Nanobody replacements against an HD domain-containing protein

The target was an HD domain-containing protein from Bacteroidota.

Target sequence: MEILQENHIAIWEEAKEFLTIRDNDVHTLHSYQLVKLLLDWHAEADREVCLLAIMLHDTGWSRIPEDKILKAFGPNNQYPELTRAHEVYGMEIALGLLEKHGYSKEFIAQVTAIIDGHDTTAEARSLEDSLVKDADKLWRYTPHGVATIGKWFEIEKAEVLDILDGHVLPKLLTPYGKWLAKSFLEVSYTELNASKLIKQ

Starting nanobody sequence: EVQLVESGGGVVQPGRSLRLSCAASGFDVSIRNLHWVRQAPGKGLEWIGNINAFGIIKYNPSLKSLVTISRDDSTNTLYLQMNSLRAEDTAIYYCARQAQVGGPFRLAYWGKGTLVTVSS

This is the structural model for those sequences.
């Protein structure tokens, strides 16, 4: 099973140069796969728009001072202007890359509209926007996401799962997104607590 | 260099309230997991509570009604509010930062503490 659609490989090779900080490249590939899963339940959604929006959504962090990124990311955001700035930078990078790869002006506008406000707005402006917003939260529920958040904020896995359950889950927009999040949580809580039922 | 400096201790009468401060430098309190711990004379360490990067606060159940933890991100300072102080609250009060230093998470960085003495 290939992670990337064949027609996205060339775009990814350029985009990944903007995604090297704080495992953004790994995060992006996880989120890309999660958008594919959400799209399986939403045949009416524009697949190409969703996949390229999620691929390019975080490229703007490459233009933010690295020491400020964690403080502009998360619930106690101390630099909301930098959170907004990364969205604007991401729109500019997406415009440049997609033009280079022959996408129409109308297509590019749809992608940049999703990148616009992807972290700074709670409500989605389209079905495609809702799928991308959900995928960008869903990666946190994966084993990689749980470990990464624990490392970033120096908290235990159990505490990360509690935060995802209590504070992130209510922010998911789509029914299948919520189903996936709960599915990841159940598996992760089982992994955390299974030893009490097996070892004696 | 990671540093934690507690202040606000001193001698207080029973029944009074006291707010302790912990000034942090070398890291940002807003993205870290910070704890208050105390040690009464001749006793072991007693965990008071913590606040994490998400603003979620947990307390030692035996102290929950007596204390409030808060944080001011703009001044990089952690606070402990203590109410209705009693003689058994006499202790050295420490702030500490949880970190992963070569292994499991632990309280890896500590201040020197501030002494609170509750006496009439």
């Amino acid at each position: 099973m290939e992670i990337l659609q064949e027609n996205h490989i060339a775009i990814w090779e350029e985009a990944k140069e903007f995604l090297t900080i704080r495992d953004n490249d790994v995060h992006t590939l996880h989120s890309y796969q999660l958008v594919k899963l959400l799209l399986d339940w939403h045949a009416e959604a524009d697949r190409e728009v969703c996949l390229l929006a999620i691929m390019l959504h975080d490229t703007g962090w490459s233009r933010i001072p690295e020491d400020k990124i964690l403080k502009a990311f998360g619930p106690n955001n101390q630099y909301p202007e930098l959170t907004r700035a990364h969205e604007v930078y991401g729109m500019e990078i997406a415009l440049g890359l997609l033009e280079k790869h022959g996408y129409s002006k109308e297509f590019i506008a749809q992608v940049t509209a999703i990148i616009d406000g992807h972290d700074t707005t709670a409500e989605a402006r389209s079905l495609e926007d809702s799928l991308v917003k959900d995928a960008d939260k869903l990666w946190r529920y994966t084993p990689h996401g749980v470990a990464t958040i624990g490392k970033w904020f120096e908290i235990e896995k159990a505490e990360v799962l509690d935060i995802l359950d209590g504070h992130v889950l209510p922010k998911l927009l789509t029914p299948y997104g919520k189903w996936l999040a709960k599915s990841f949580l159940e598996v992760s809580y089982t992994e955390l607590n299974a030893s009490k039922l097996i070892k004696q | 260099e990671v540093q934690l400096v507690e202040s606000g201790g001193g001698v207080v009468q029973p029944g009074r309230s006291l707010r302790l401060s912990c000034a942090a430098s070398g890291f940002d309190v807003s993205i870290r997991n910070l704890h208050w711990v105390r040690q009464a004379p001749g006793k072991g360490l007693e965990w008071i509570g913590n606040i994490n990067a998400f603003g979620i606060i947990k307390y030692n159940p035996s102290l929950k009604s007596l204390v409030t933890i808060s944080r001011d991100d703009s001044t990089n300072t952690l606070y402990l509010q203590m109410n209705s102080l009693r003689a058994e609250d006499t202790a050295i009060y420490y702030c500490a930062r949880q970190a992963q230093v070569g292994g499991p998470f632990r309280l890896a960085y500590w201040g020197k503490g501030t002494l609170v003495t509750v006496s009439s």

All structures and changes in binding were computed, and none was checked by experiment.

Step 1. The nanobody received lysine in place of Asn33, alanine in place of Asn52 and aspartate in place of Ala99, and computed binding went down sharply. Asn33 had rested against target Ile155, Asn52 had hydrogen-bonded to target Glu159, and Ala99 had grazed target Glu154. The variant could not be placed reliably on the target. Losing the hydrogen bond or putting an acid beside Glu154 may have been responsible.

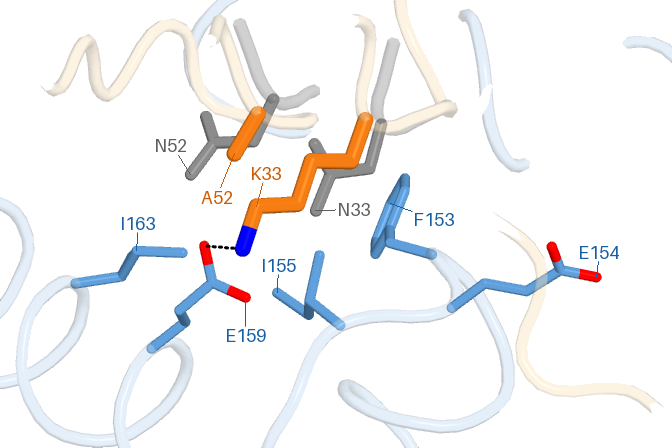
Lysine in place of Asn33 and alanine in place of Asn52, with old side chains gray, new ones orange and target residues, including Ile155 and Glu159, blue. Dashes in these pictures mark polar contacts in a single prediction; the text counts only contacts that most of the models share.

Step 2. With tyrosine in place of Ala99 and methionine in place of Phe105 in the starting design, predicted affinity decreased greatly. Phe105, in CDR3, had lain across target Glu154, Ile155 and Glu156. No dependable binding geometry emerged, leaving it unclear whether the bulky tyrosine crowded this loop or the flexible methionine covered it poorly.

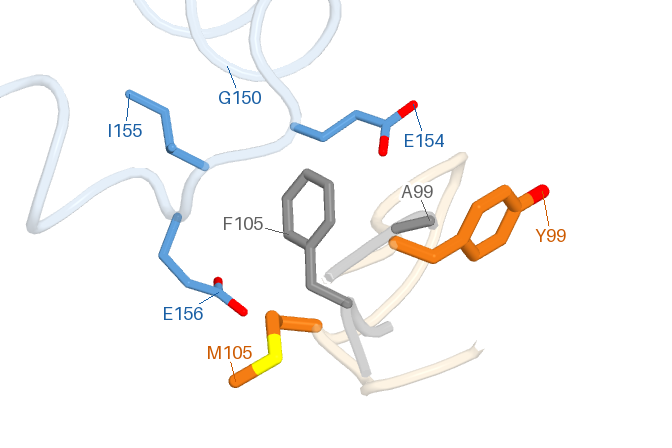
Methionine in place of Phe105 and tyrosine in place of Ala99, near target Glu154, Ile155 and Glu156.

Step 3. Tyrosine in place of Gln100 was tried alone, and computed binding went down. The glutamine had only brushed target Glu154, and the variant's position was uncertain, so the contacts did not explain the loss. The starting design remained the best design so far.

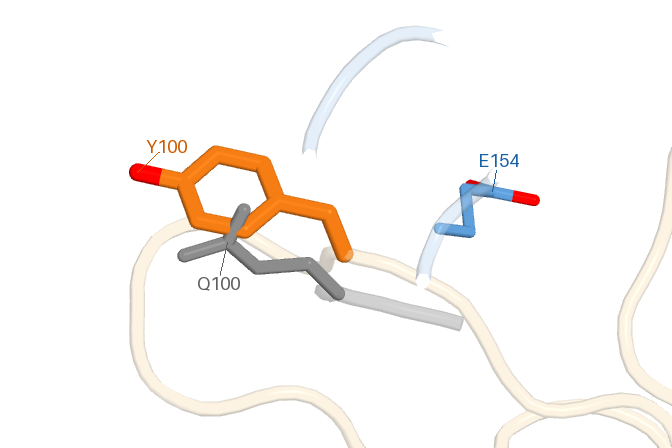
Tyrosine in place of Gln100, beside target Glu154.

Step 4. Glutamate in place of Asp28, tryptophan in place of Phe54 and leucine in place of Phe105 came together, and predicted affinity increased. Glu28 kept the salt bridge to target Lys71, and Leu105 covered the same residues as the phenylalanine. In CDR2, Trp54 still met target Pro75, Phe153 and Ile163 but traded Ile155 for His167, while nanobody Ile56 lost touch with Ile163. The larger ring may have suited this mostly nonpolar patch, though its effect was not isolated. All three replacements were carried forward.

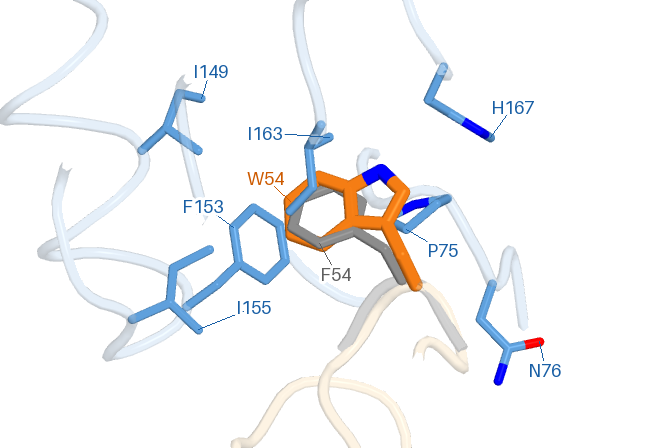
Tryptophan in place of Phe54, among target Pro75, Phe153, Ile163 and His167.

Step 5. With lysine in place of Leu105, computed binding went down steeply. Leucine had sat against target Glu154, Ile155 and Glu156, and the variant had no trustworthy placement. Although two glutamates might seem to invite a positive charge, the result suggested that nonpolar contact around Ile155 mattered more.

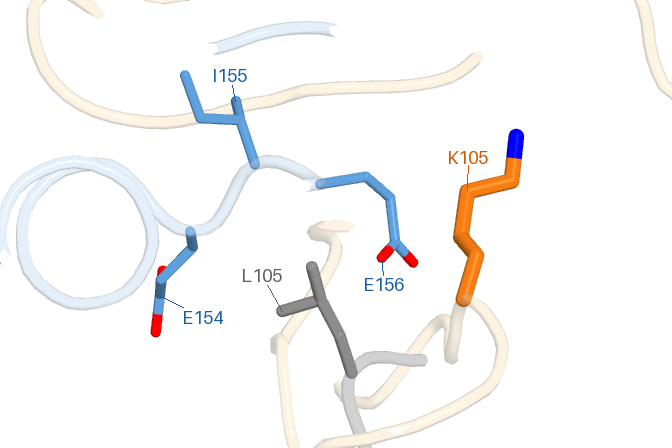
Lysine in place of Leu105, overlaid on the earlier pose beside target Glu154, Ile155 and Glu156.

Step 6. This step combined isoleucine in place of Arg32, leucine in place of Ala53 and arginine in place of Leu105. Predicted affinity decreased greatly. Arg32 had formed a salt bridge with target Glu154 and a hydrogen bond to the backbone of target Trp152, neither of which an isoleucine side chain can make. Ala53 had fitted against target Phe153, and position 105 again became charged. The modelled complex was unreliable, and any of the three could have contributed.

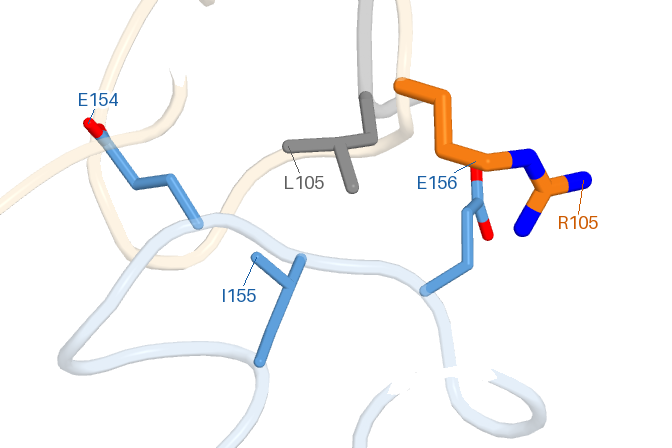
Arginine in place of Leu105, overlaid on the earlier pose near target Glu154, Ile155 and Glu156.

Step 7. CDR3 took asparagine in place of Arg97, aspartate in place of Gln98 and histidine in place of Leu105, and computed binding went far down. Arg97 had paired with the charge of target Glu154, Gln98 had hydrogen-bonded to its backbone, and Leu105 had leaned on the same loop. The new contacts could not be established, but removing a positive charge and adding a negative one plausibly worked against this acidic surface.

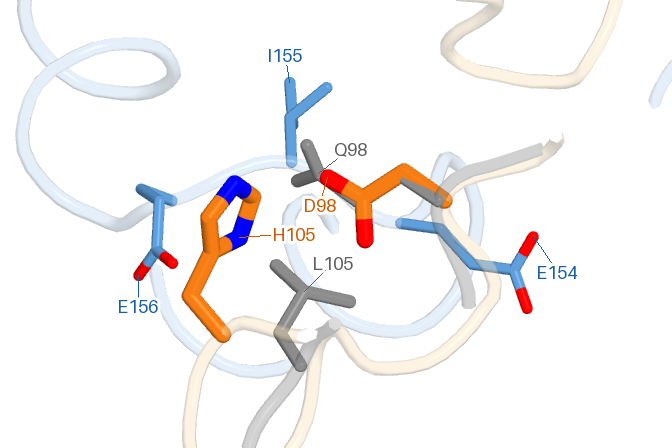
Histidine in place of Leu105 and aspartate in place of Gln98, overlaid on the earlier pose near target Glu154 to Glu156.

Step 8. Valine in place of Trp54 produced a large decrease in predicted affinity. The tryptophan had spanned target Pro75, Phe153, Ile163 and His167, and without it the nanobody found no well-defined position. Valine is also hydrophobic, but was probably too short to reach across this patch.

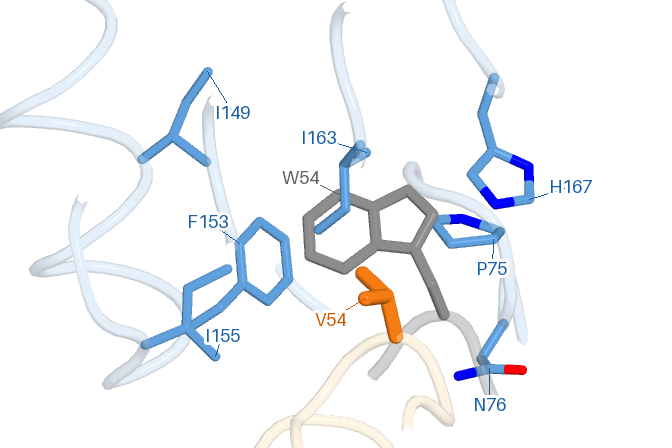
Valine in place of Trp54, with target Pro75, Phe153, Ile163 and His167.

Step 9. With threonine in place of Ile31, phenylalanine in place of Trp54 and arginine in place of Gln98, computed binding went down sharply. Ile31 had nestled against target Leu70, Lys71 and Phe153, Trp54 had also met Phe153, and Gln98 had held the backbone of target Glu154. With three contact points altered and no credible model of the complex, the cause could not be assigned.

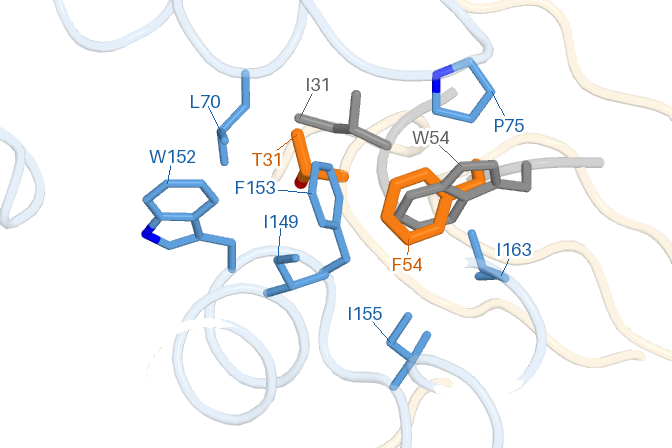
Phenylalanine in place of Trp54 and threonine in place of Ile31, near target Leu70, Pro75 and Phe153.

Step 10. Threonine in place of Ile31 was then tested by itself, and predicted affinity decreased greatly. The binding geometry was again uncertain. Threonine is branched like isoleucine but smaller and polar, so it likely made a poor partner for target Leu70 and Phe153. This replacement alone could have accounted for the previous result.

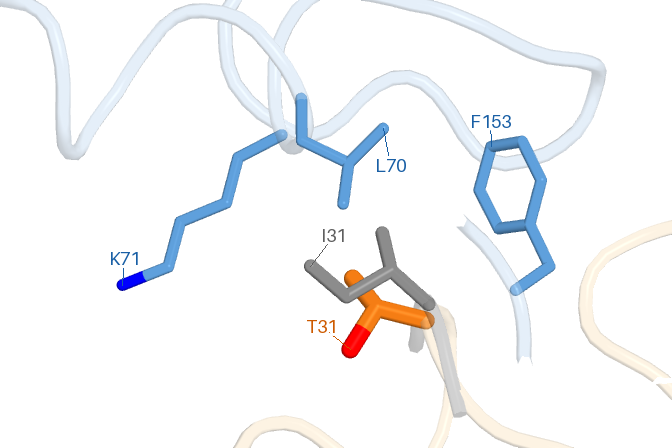
Threonine in place of Ile31, beside target Leu70, Lys71 and Phe153.

Step 11. The replacements were phenylalanine in place of Trp54, arginine in place of Gln100 and phenylalanine in place of Leu105. Computed binding went down. Phe54 gained target Ile149 and Ile155 but gave up His167, and nanobody Ile31 lost target Lys71. Arg100 found no lasting partner, while Phe105 matched the leucine's contacts. The result was consistent with a preference for Trp54 or Leu105, although the arginine could also have been costly.

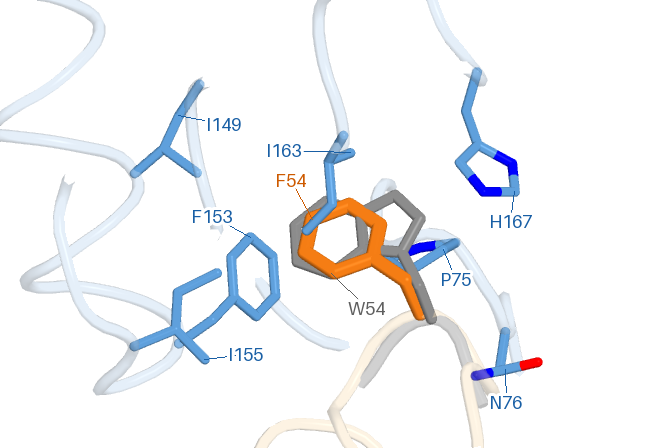
Phenylalanine in place of Trp54, among target Pro75, Ile149, Phe153, Ile155 and Ile163.

Step 12. Tyrosine in place of Gln100 with isoleucine in place of Val101 left predicted affinity essentially unchanged. Tyr100 lay against target Lys151 and made a backbone hydrogen bond to target Glu154, while neither residue at 101 consistently reached the target. The added contacts brought no clear gain, and the pair was not kept.

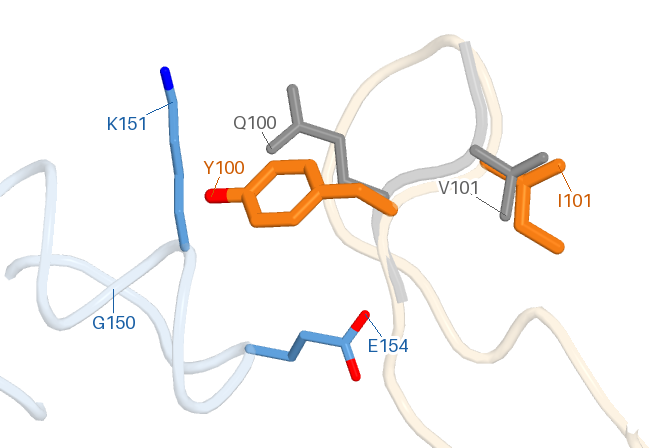
Tyrosine in place of Gln100 and isoleucine in place of Val101, near target Lys151 and Glu154.

Step 13. With asparagine in place of Arg32 as the only replacement, computed binding went down steeply. The variant could not be positioned with any certainty. Being short and neutral, asparagine presumably could not do the arginine's double job of reaching the backbone of target Trp152 and pairing with target Glu154.

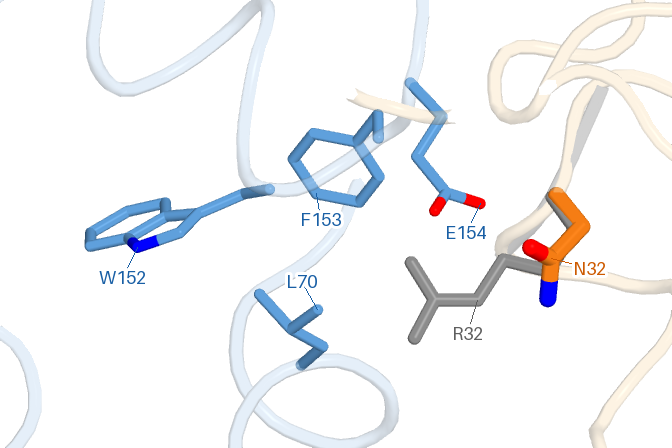
Asparagine in place of Arg32, overlaid on the earlier pose beside target Trp152 and Glu154.

Step 14. Aspartate in place of Glu28, tyrosine in place of Arg97 and phenylalanine in place of Leu105 greatly decreased predicted affinity. No reliable complex was obtained. Asp28 and Phe105 had both made their contacts in the starting design, so the likeliest cause, though not isolated, was losing the salt bridge from Arg97 to target Glu154.

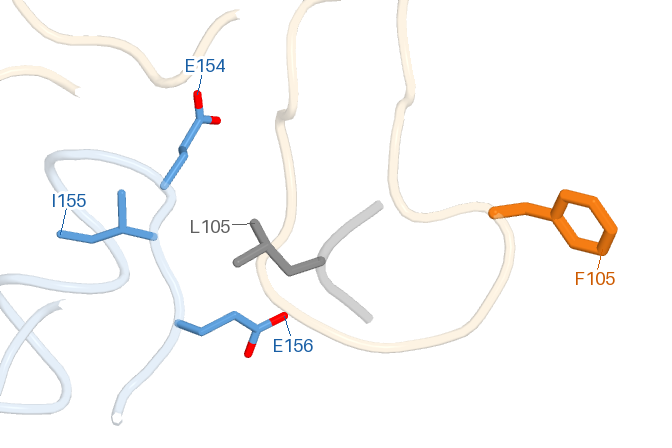
Phenylalanine in place of Leu105, overlaid on the earlier pose with target Glu154, Ile155 and Glu156.

Step 15. Tyrosine in place of Gln100 was paired with lysine in place of Pro104, and computed binding went up. Tyr100 settled against target Glu154 and made a backbone hydrogen bond to it, while nanobody Arg32 lost its packing there but kept its salt bridge. Like the proline, Lys104 had no persistent target contact. Since Tyr100 had brought no gain in steps 3 and 12, the lysine may have helped by freeing the loop or adding favorable charge. Both replacements joined the best design so far.

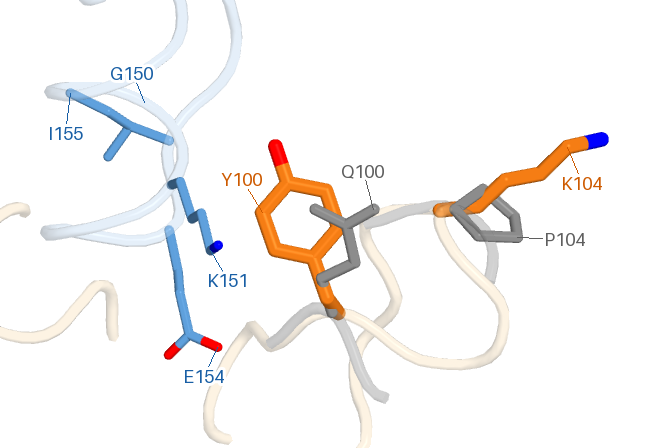
Tyrosine in place of Gln100 and lysine in place of Pro104, near target Lys151, Glu154 and Ile155.

Step 16. With histidine in place of Ala99 and lysine in place of Leu105, predicted affinity decreased sharply. His99 hydrogen-bonded to target Glu154, and Lys105 formed a salt bridge with target Glu156 but no longer covered Glu154 or Ile155. Target Glu159 exchanged its hydrogen bond with nanobody Asn52 for bonds with Asn33 and Gln98, and nanobody Ser30 gained contact with target Gln78. The new polar contacts apparently did not repay the lost packing and the rearrangement.

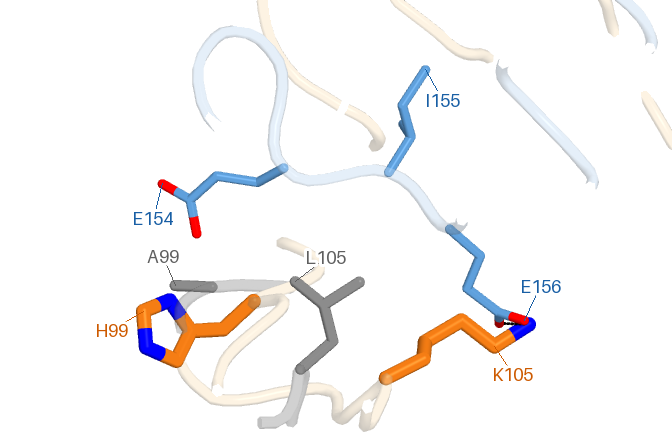
Lysine in place of Leu105 and histidine in place of Ala99, beside target Glu154, Ile155 and Glu156.

Step 17. Valine in place of Asn33 made computed binding go up. The asparagine had rested on target Ile155, whereas valine only skimmed target Phe153, Glu154 and Ile155, and nanobody Trp54 now reached Ile155. Removing a polar amide may have let the nonpolar groups fit together better. The replacement was kept.

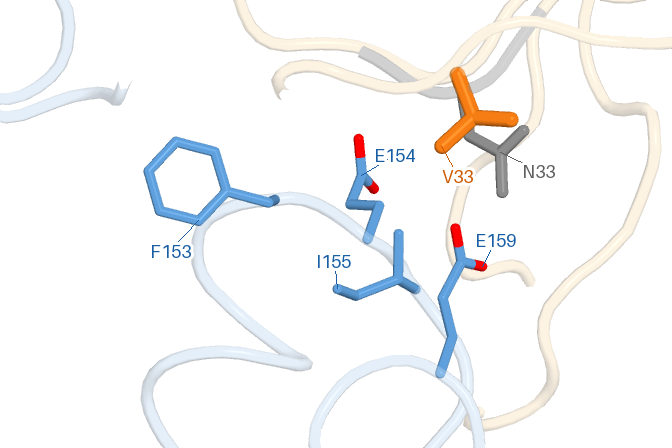
Valine in place of Asn33, near target Phe153, Glu154 and Ile155.

The design from step 17 was the best overall, with a confidently modelled interface and far higher predicted affinity than the start. It carried Glu28, Val33, Trp54, Tyr100, Lys104 and Leu105.

Final nanobody sequence: EVQLVESGGGVVQPGRSLRLSCAASGFEVSIRVLHWVRQAPGKGLEWIGNINAWGIIKYNPSLKSLVTISRDDSTNTLYLQMNSLRAEDTAIYYCARQAYVGGKLRLAYWGKGTLVTVSS

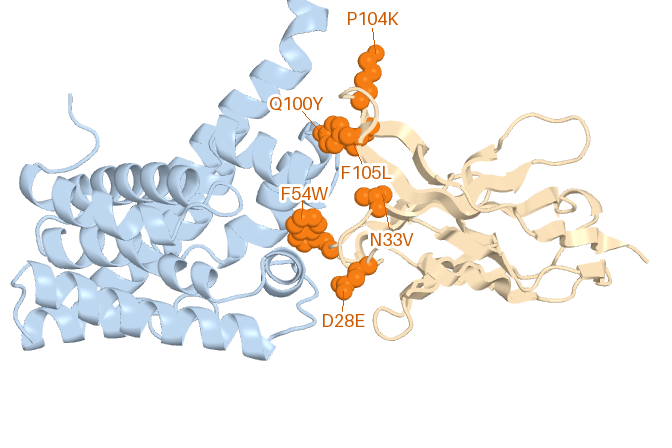
The final complex, with the target pale blue, the nanobody pale orange and side chains that differ from the start as orange spheres.

The predictions favored nonpolar coverage around target Phe153 and Ile155. On the nanobody, this meant isoleucine at 31, a large aromatic such as tryptophan at 54, valine rather than asparagine at 33, and leucine at 105. They also favored surrounding target Glu154 with salt bridges from Arg32 and Arg97 and hydrogen bonds from Gln98 and Tyr100, the tyrosine giving a gain only alongside Lys104. An acid at 28 facing target Lys71 and Asn52 facing target Glu159 persisted from the starting model to the final one.

The predictions disfavored a small side chain at 54, a polar one at 31, the loss of Arg32 and probably the loss of Arg97. They also disfavored a positive charge at 105, even in a model where it formed a salt bridge.